# Designing a minibinder for ribonuclease VapC

The binding site on ribonuclease VapC from Aquificaceae mixes aromatic and aliphatic side chains with many acidic ones. A binder has to cover the greasy patches while leaving the neighbouring carboxylates either paired or exposed to water.

Target sequence: MKLLDTGVLLEFFSGSEEEVDRIDALFRDMEKQKEKLLVTEEVITEVVYFLEEVYGWEREVVGDVVSTILMDSLFSVENREVIQNAVKTYLRTRLSFMDCLKGAKAKKRKVKEVISYNRRFEKAGFRLVRP

Starting binder: QEELTEAERELIRRLERLLRANGIDPEEFFAGEFDEDDDELREVIRAVIRELMKTLAATKDPELRRFIRRLLRRLFAQFAAQ

A model of the two together, with the target as the first chain:
């Protein structure tokens, strides 16, 4: 198993055809060897950040990119269930992806209340407690 | 590309049927000649993306996965700028 860094995923989805061809060749070699690529939670958050905030990609497309990474057996995604739930919330609400991750982790622990200034957490199913 | 597998050809035929059912010329679609601002076209593109993602999740064929990955990244890149 090899760690796949953020920049490589970004180049695959947004880079030139020449760079994508080189990355695809590497992915093909990994599949031939039946070797997976580790995608950490941090890499997922950075991919979302760059696509959304730096490249200006629409939220729906960014969510579909993450879903594609989750669905492809080439990738071993850390905290897969948490990220899957975060993507669902991200696509359904206007919460940031980071807040969707917070929410998904909280729900895994059966937490139902959030202390926050962000009322959008109510759309994610939390009862809001404002300071 | 020129040597598509049978699985890849079958997927393309499915996508072509979906596109034609929605009034989209498959040749223009795969050439990337479409208006990203057209709301009806955007809905069809999202349906294509969903079909590709569904196939990606279901297949154990690494050739088909690579083919789908390449199609998805092209659609994401073309569709993302708004």
């Amino acid at each position: 198993m090899k760690l796949l860094d953020t920049g490589v995923l970004l180049e695959f989805f947004s880079g030139s055809e020449e760079e994508v061809d080189r990355i695809d060749a590497l992915f093909r070699d990994m599949e031939k060897q039946k070797e997976k690529l580790l995608v950490t939670e941090e890499v997922i958050t950075e991919v979302v950040y760059f696509l959304e905030e730096v490249y200006g990609w629409e939220r729906e497309v960014v969510g579909d990119v993450v879903s594609t990474i989750l669905m492809d057996s080439l990738f071993s995604v850390e905290n897969r269930e948490v990220i899957q739930n975060a993507v669902k919330t991200y696509l359904r609400t206007r919460l940031s992806f980071m807040d969707c991750l917070k929410g998904a982790k909280a729900k895994k622990r059966k937490v139902k209340e959030v202390i926050s200034y962000n009322r959008r957490f109510e759309k994610a199913g939390f009862r809001l407690v404002r300071p | 590309q020129e040597e598509l597998t049978e699985a890849e050809r079958e997927l393309i035929r499915r996508l072509e049927r979906l596109l034609r059912a929605n009034g989209i010329d498959p040749e223009e679609f795969f050439a990337g000649e479409f208006d990203e601002d057209d709301d009806e076209l955007r809905e069809v593109i999202r349906a294509v993306i969903r079909e590709l993602m569904k196939t990606l999740a279901a297949t154990k064929d690494p050739e088909l996965r690579r083919f789908i990955r390449r199609l998805l990244r092209r659609l994401f890149a073309q569709f993302a700028a708004q």

The binder has 82 residues and meets the target mainly through helices 3 and 4. Every mutation is in the binder, and each candidate is made from, and compared with, the best design so far. All structures and outcomes here are computed, not measured, and real binding may differ.

## Helix 4 and the C-terminal tail

The first candidate is Ala77Leu, at a helix 4 position that only grazes the target's Phe13 and Trp57. The mutation is predicted to boost binding and is carried forward. Leucine packs against target Ser14 and Trp57, probably filling space that a methyl group cannot. A few contacts elsewhere disappear, including the salt bridge from binder Arg74 to target Glu17.

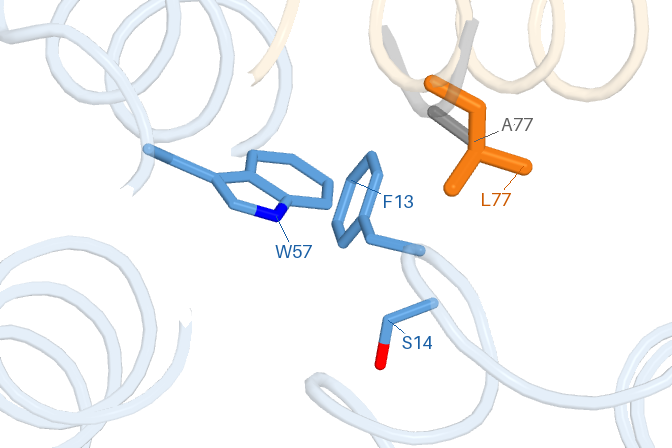
Ala77Leu beside target Phe13, Ser14 and Trp57, with the old side chain gray, the new one orange and target residues blue. Each close-up shows one of several predicted models, with close polar atoms joined by dashes; some don't hold up in repeat predictions, and the text doesn't count them.

Arg70Ile and Gln82His come together. Arg70, on helix 4, rests on target Phe12 and Val20 and forms salt bridges with Glu17, Asp21 and Asp24, while the terminal Gln82 hydrogen-bonds to target Glu58. Predicted affinity is about the same, and neither is kept. Ile70 packs on Phe12 and Asp24, and His82 hardly reaches Glu58. The lost polar contacts may contribute little because they compete with water.

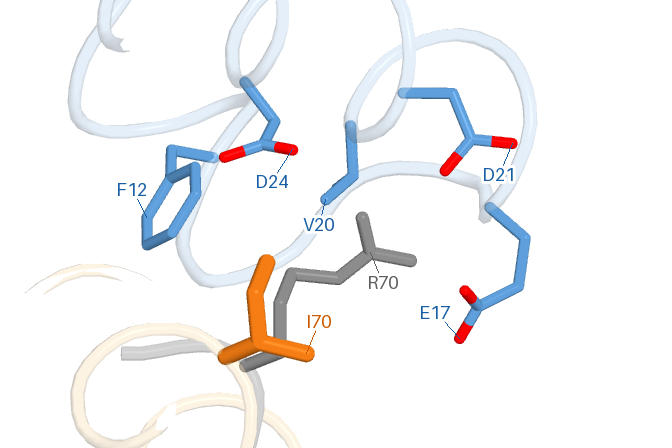
Arg70Ile with target Phe12, Glu17, Val20, Asp21 and Asp24.

Gln82Asn shortens the tail residue that packs against and hydrogen-bonds to target Glu58. The candidate performs similarly in silico and is set aside. Asparagine has no stable contact with the target, which suggests that this hydrogen bond is dispensable.

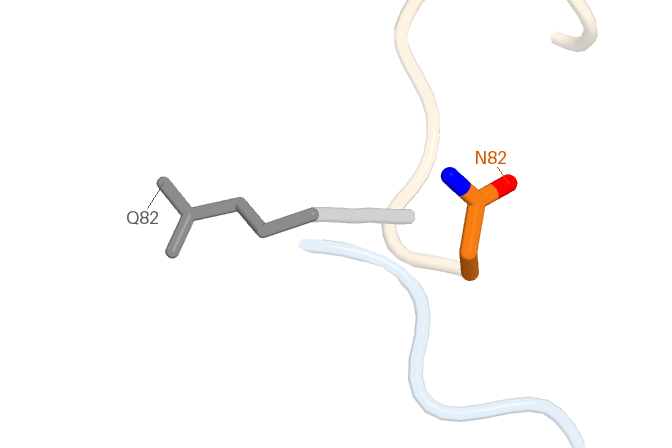
Gln82Asn, with the old binder laid onto the new pose and no target residue close enough to draw.

Leu72Phe enlarges a helix 4 residue that brushes target Thr68, and Gln82Phe replaces the partner of target Glu58. The modelled interface deteriorates, so both are dropped. The new rings pack on Thr68 and Glu58 respectively, while binder Phe76 gains Thr68 and Ala57 loses target Met71. The added bulk may shift the helices, although neither mutation can be blamed individually.

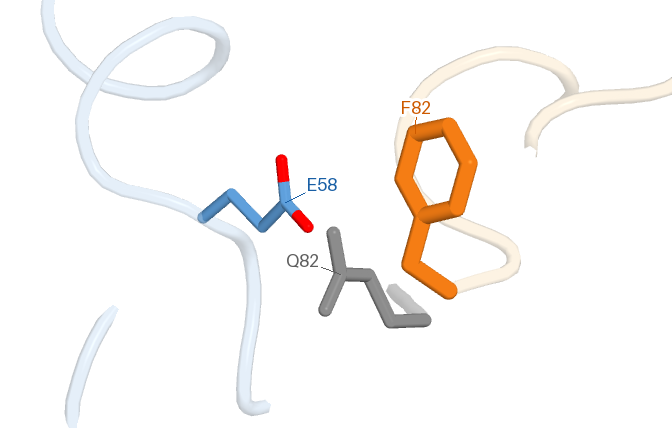
Gln82Phe next to target Glu58.

## The aromatic patch and its charged neighbours

Phe76Val changes a helix 4 ring that nestles among target Phe13, Trp57, Val61, Asp64 and Val65. This candidate is predicted to bind worse and is discarded. Valine retains only Trp57, and is probably too small to fill this largely hydrophobic pocket.

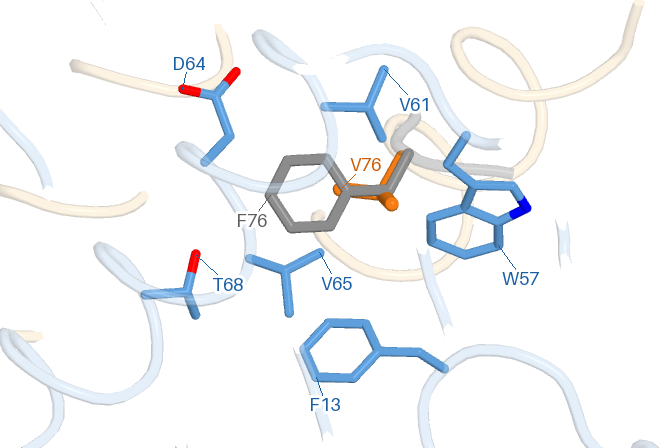
Phe76Val among target Phe13, Trp57, Val61, Asp64, Val65 and Thr68.

Arg65Tyr and Ala80Leu alter opposite ends of helix 4, where Arg65 forms salt bridges with target Glu31 and Asp72 and Ala80 lies against target Trp57. Predicted affinity is far lower, and the pair is abandoned. The complex can no longer be modelled with confidence, so no new contacts can be trusted. Lost charge pairing, crowding at Trp57, or both could be responsible.

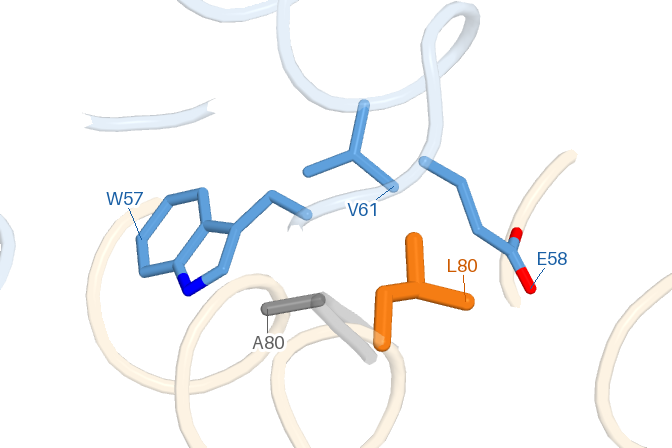
Ala80Leu near target Trp57, Glu58 and Val61.

The next candidate combines Arg42Leu and Arg73Glu. On helix 3, Arg42 only skims target Glu58 and Glu60. On helix 4, Arg73 hydrogen-bonds to the backbone of target Phe12 and Gly15, packs on Phe12, Phe13 and Val20, and pairs with Glu17. The candidate underperforms severely in silico and is rejected. No reliable binding arrangement emerges. Charge reversal at 73 is the likelier cause, since glutamate cannot donate those hydrogen bonds and would repel Glu17, but it is not tested alone.

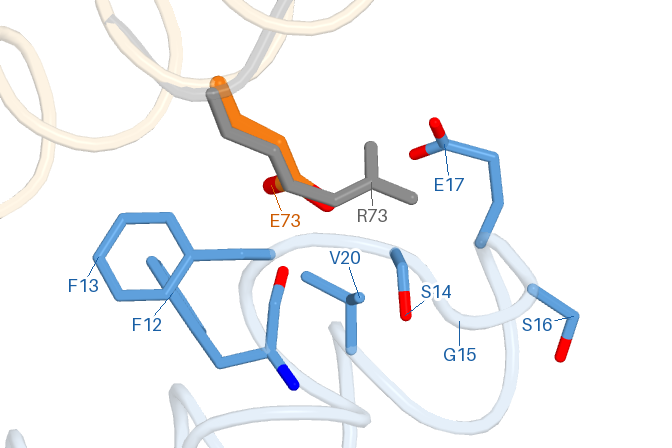
Arg73Glu laid onto the earlier design's pose, with target Phe12, Phe13, Ser14, Gly15, Ser16, Glu17 and Val20.

## Where helices 3 and 4 meet

Ala57Gly trims a helix 3 residue resting on target Met71, and Pro62Leu replaces a proline early in helix 4 that touches target Glu31. The modelled interface improves, and both join the best design so far. Leu62 reaches Lys32 as well as Glu31, while Gly57 nearly loses Met71. Elsewhere, binder Met53 leaves Met71 and Phe76 gains Thr68. Leucine may help by covering the aliphatic stems of the charged residues, though its effect is not separated from that of glycine.

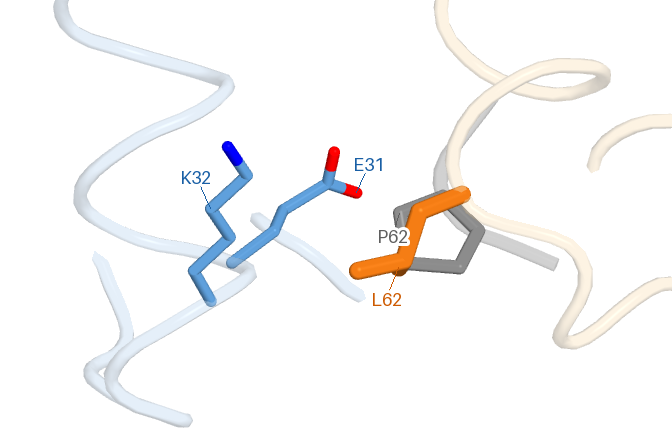
Pro62Leu against target Glu31 and Lys32.

Met53Ile is paired with Arg65Lys. Met53, on helix 3, packs on target Ser67 and Thr68, and Arg65 now hydrogen-bonds to target Ser73 besides bridging Glu31 and Asp72. The candidate outperforms the best design so far in silico and takes its place. Lysine keeps the same polar partners, and isoleucine adds Asp64 and Met71, although binder Arg69 loses Leu74 and Phe76 loses Thr68. Broader coverage at 53 is a plausible reason, but either mutation could contribute.

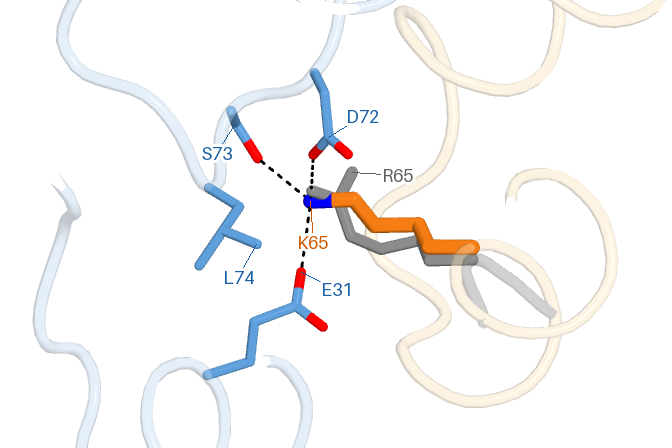
Arg65Lys with target Glu31, Asp72, Ser73 and Leu74.

## The rim and outlying positions

Glu43Ala removes a helix 3 charge that has no lasting contact with the target. Predicted binding is essentially unchanged, and the mutation is not adopted. Alanine also stays clear of the target, which probably explains the indifference.

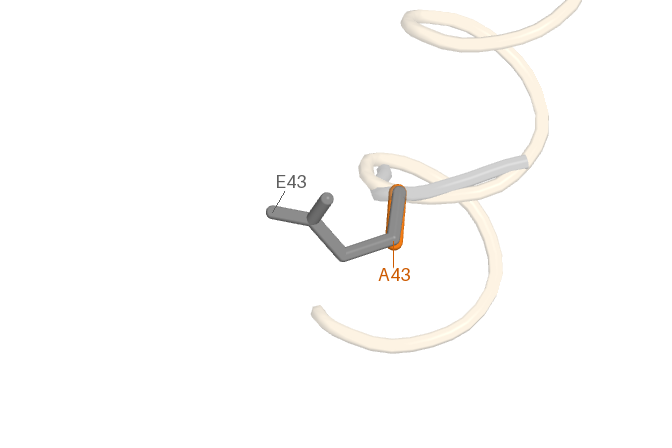
Glu43Ala, with no target residue close enough to draw.

Arg66Ser changes a helix 4 residue that packs on target Asp24 and Arg28, attracted by the first and repelled by the second. The modelled interface holds level, so arginine stays. Serine hydrogen-bonds to both, and giving up a salt bridge may be offset by relieving the repulsion.

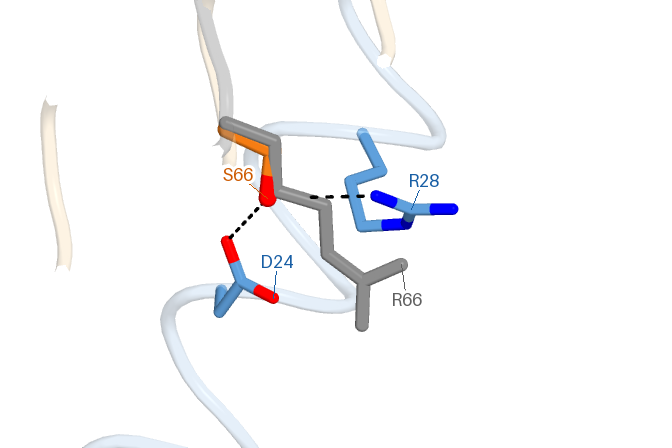
Arg66Ser with target Asp24 and Arg28.

Phe79Tyr adds a hydroxyl to a helix 4 ring lying on target Val61. The candidate is predicted to bind about equally well and is not retained. Tyrosine makes the same contact, and its hydroxyl apparently finds no partner on the target.

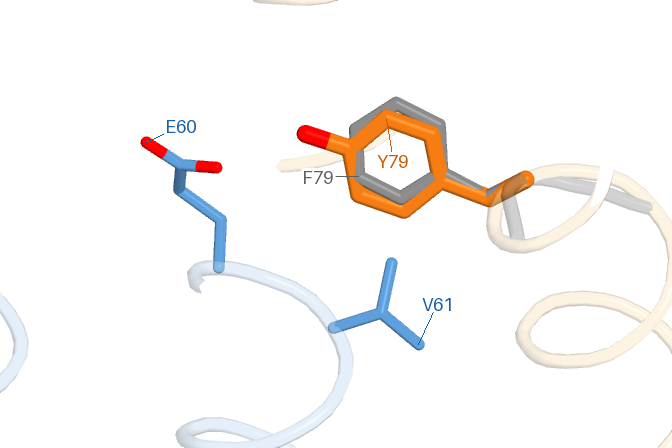
Phe79Tyr near target Glu60 and Val61.

## The face around target Asp64

Ile53Arg and Lys54Ala alter adjacent helix 3 residues. Ile53 covers target Asp64, Ser67, Thr68 and Met71, whereas Lys54 has no regular partner on the target. Predicted affinity is comparable, and neither is carried forward. Arg53 forms a salt bridge with Asp64 and still packs on the others, so its long stem seems able to stand in for isoleucine. Ala54 remains out of contact.

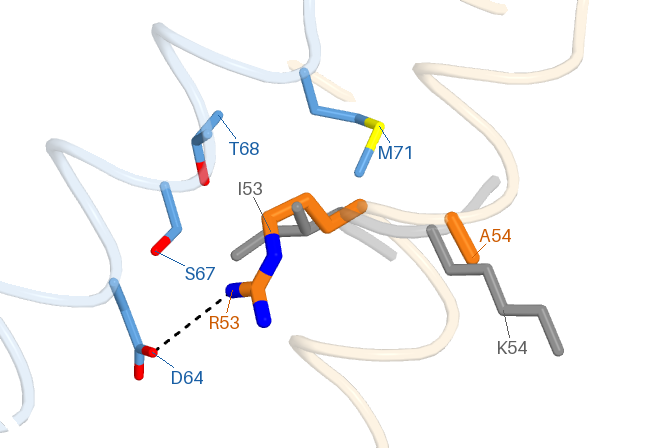
Ile53Arg and Lys54Ala with target Asp64, Ser67, Thr68 and Met71.

Asp37Ser lies in a binder loop with no persistent target contact. It makes no appreciable difference in silico and is left out. Serine does not engage the target either, as expected for a position outside the interface.

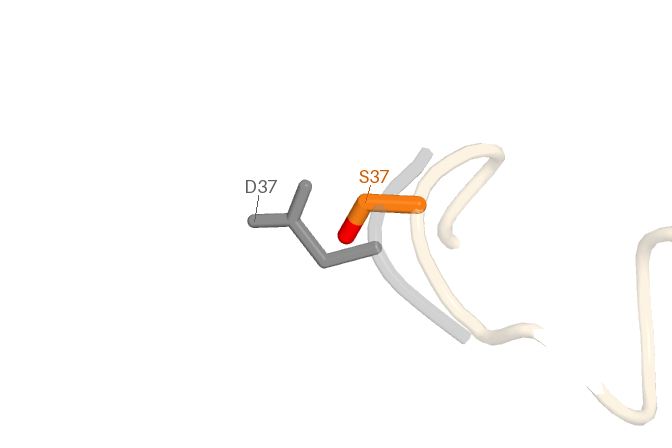
Asp37Ser, with no target residue near enough to show.

Glu27Asp, on helix 2 and out of contact, accompanies another Ile53Arg, again replacing the packing on target Asp64, Ser67, Thr68 and Met71. The modelled interface neither improves nor deteriorates, and the best design so far stands. Asp27 stays off the target, while Arg53 repeats its salt bridge and packing, supporting the idea that this position accepts either chemistry.

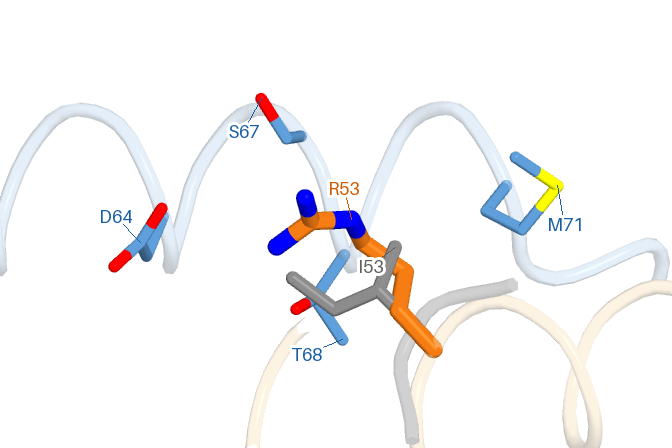
Ile53Arg against target Asp64, Ser67, Thr68 and Met71.

Phe76Tyr and Leu77Ser change the ring held by target Phe13, Trp57, Val61, Asp64 and Val65, and the neighbouring leucine on Trp57. Together they are predicted to diminish binding, and they are dropped. Tyr76 keeps the ring's contacts and adds hydrogen bonds to Thr68 and the Asp64 backbone, but Ser77 loses hold of the target. Lost packing at 77 would fit the earlier advantage of leucine over alanine, although burying the tyrosine hydroxyl could also carry a cost.

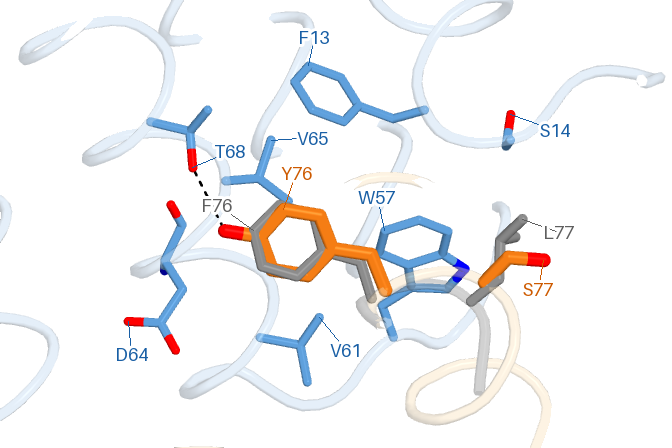
Phe76Tyr and Leu77Ser with target Phe13, Ser14, Trp57, Val61, Asp64, Val65 and Thr68.

## The interface as a whole

The best design overall carries Met53Ile, Ala57Gly, Pro62Leu, Arg65Lys and Ala77Leu. Its interface is confidently modelled, and it is predicted to bind far better than the starting binder.

Final binder: QEELTEAERELIRRLERLLRANGIDPEEFFAGEFDEDDDELREVIRAVIRELIKTLGATKDLELKRFIRRLLRRLFLQFAAQ

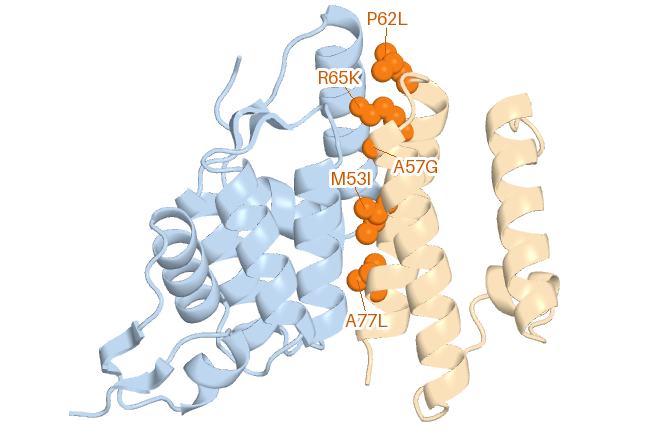
The whole final complex, with the target pale blue, the binder pale orange and side chains that differ from the start as orange spheres.

The predictions favor large hydrophobic side chains over the target's Phe13, Trp57 and Val61 patch, with phenylalanine at binder position 76 and leucine at 77. Position 79 accepts phenylalanine or tyrosine. On helix 3, isoleucine or arginine at 53 covers the target's Asp64 to Met71 stretch.

Toward the target's acids, the favored designs keep Arg73 by Glu17 and the Phe12 and Gly15 backbone, and a positive residue at 65 by Glu31 and Asp72. Arg69 also pairs with those last two, but is never varied. Leu62 with Gly57, and Ile53 with Lys65, are supported as pairs. Binder positions 66 and 70 appear tolerant, and changes away from the interface offer no predicted gain.

The predictions argue against shrinking Phe76 and, with less certainty because these mutations come in pairs, against an acid at 73, a neutral residue at 65, a small polar residue at 77, and extra bulk at 72, 80 or 82.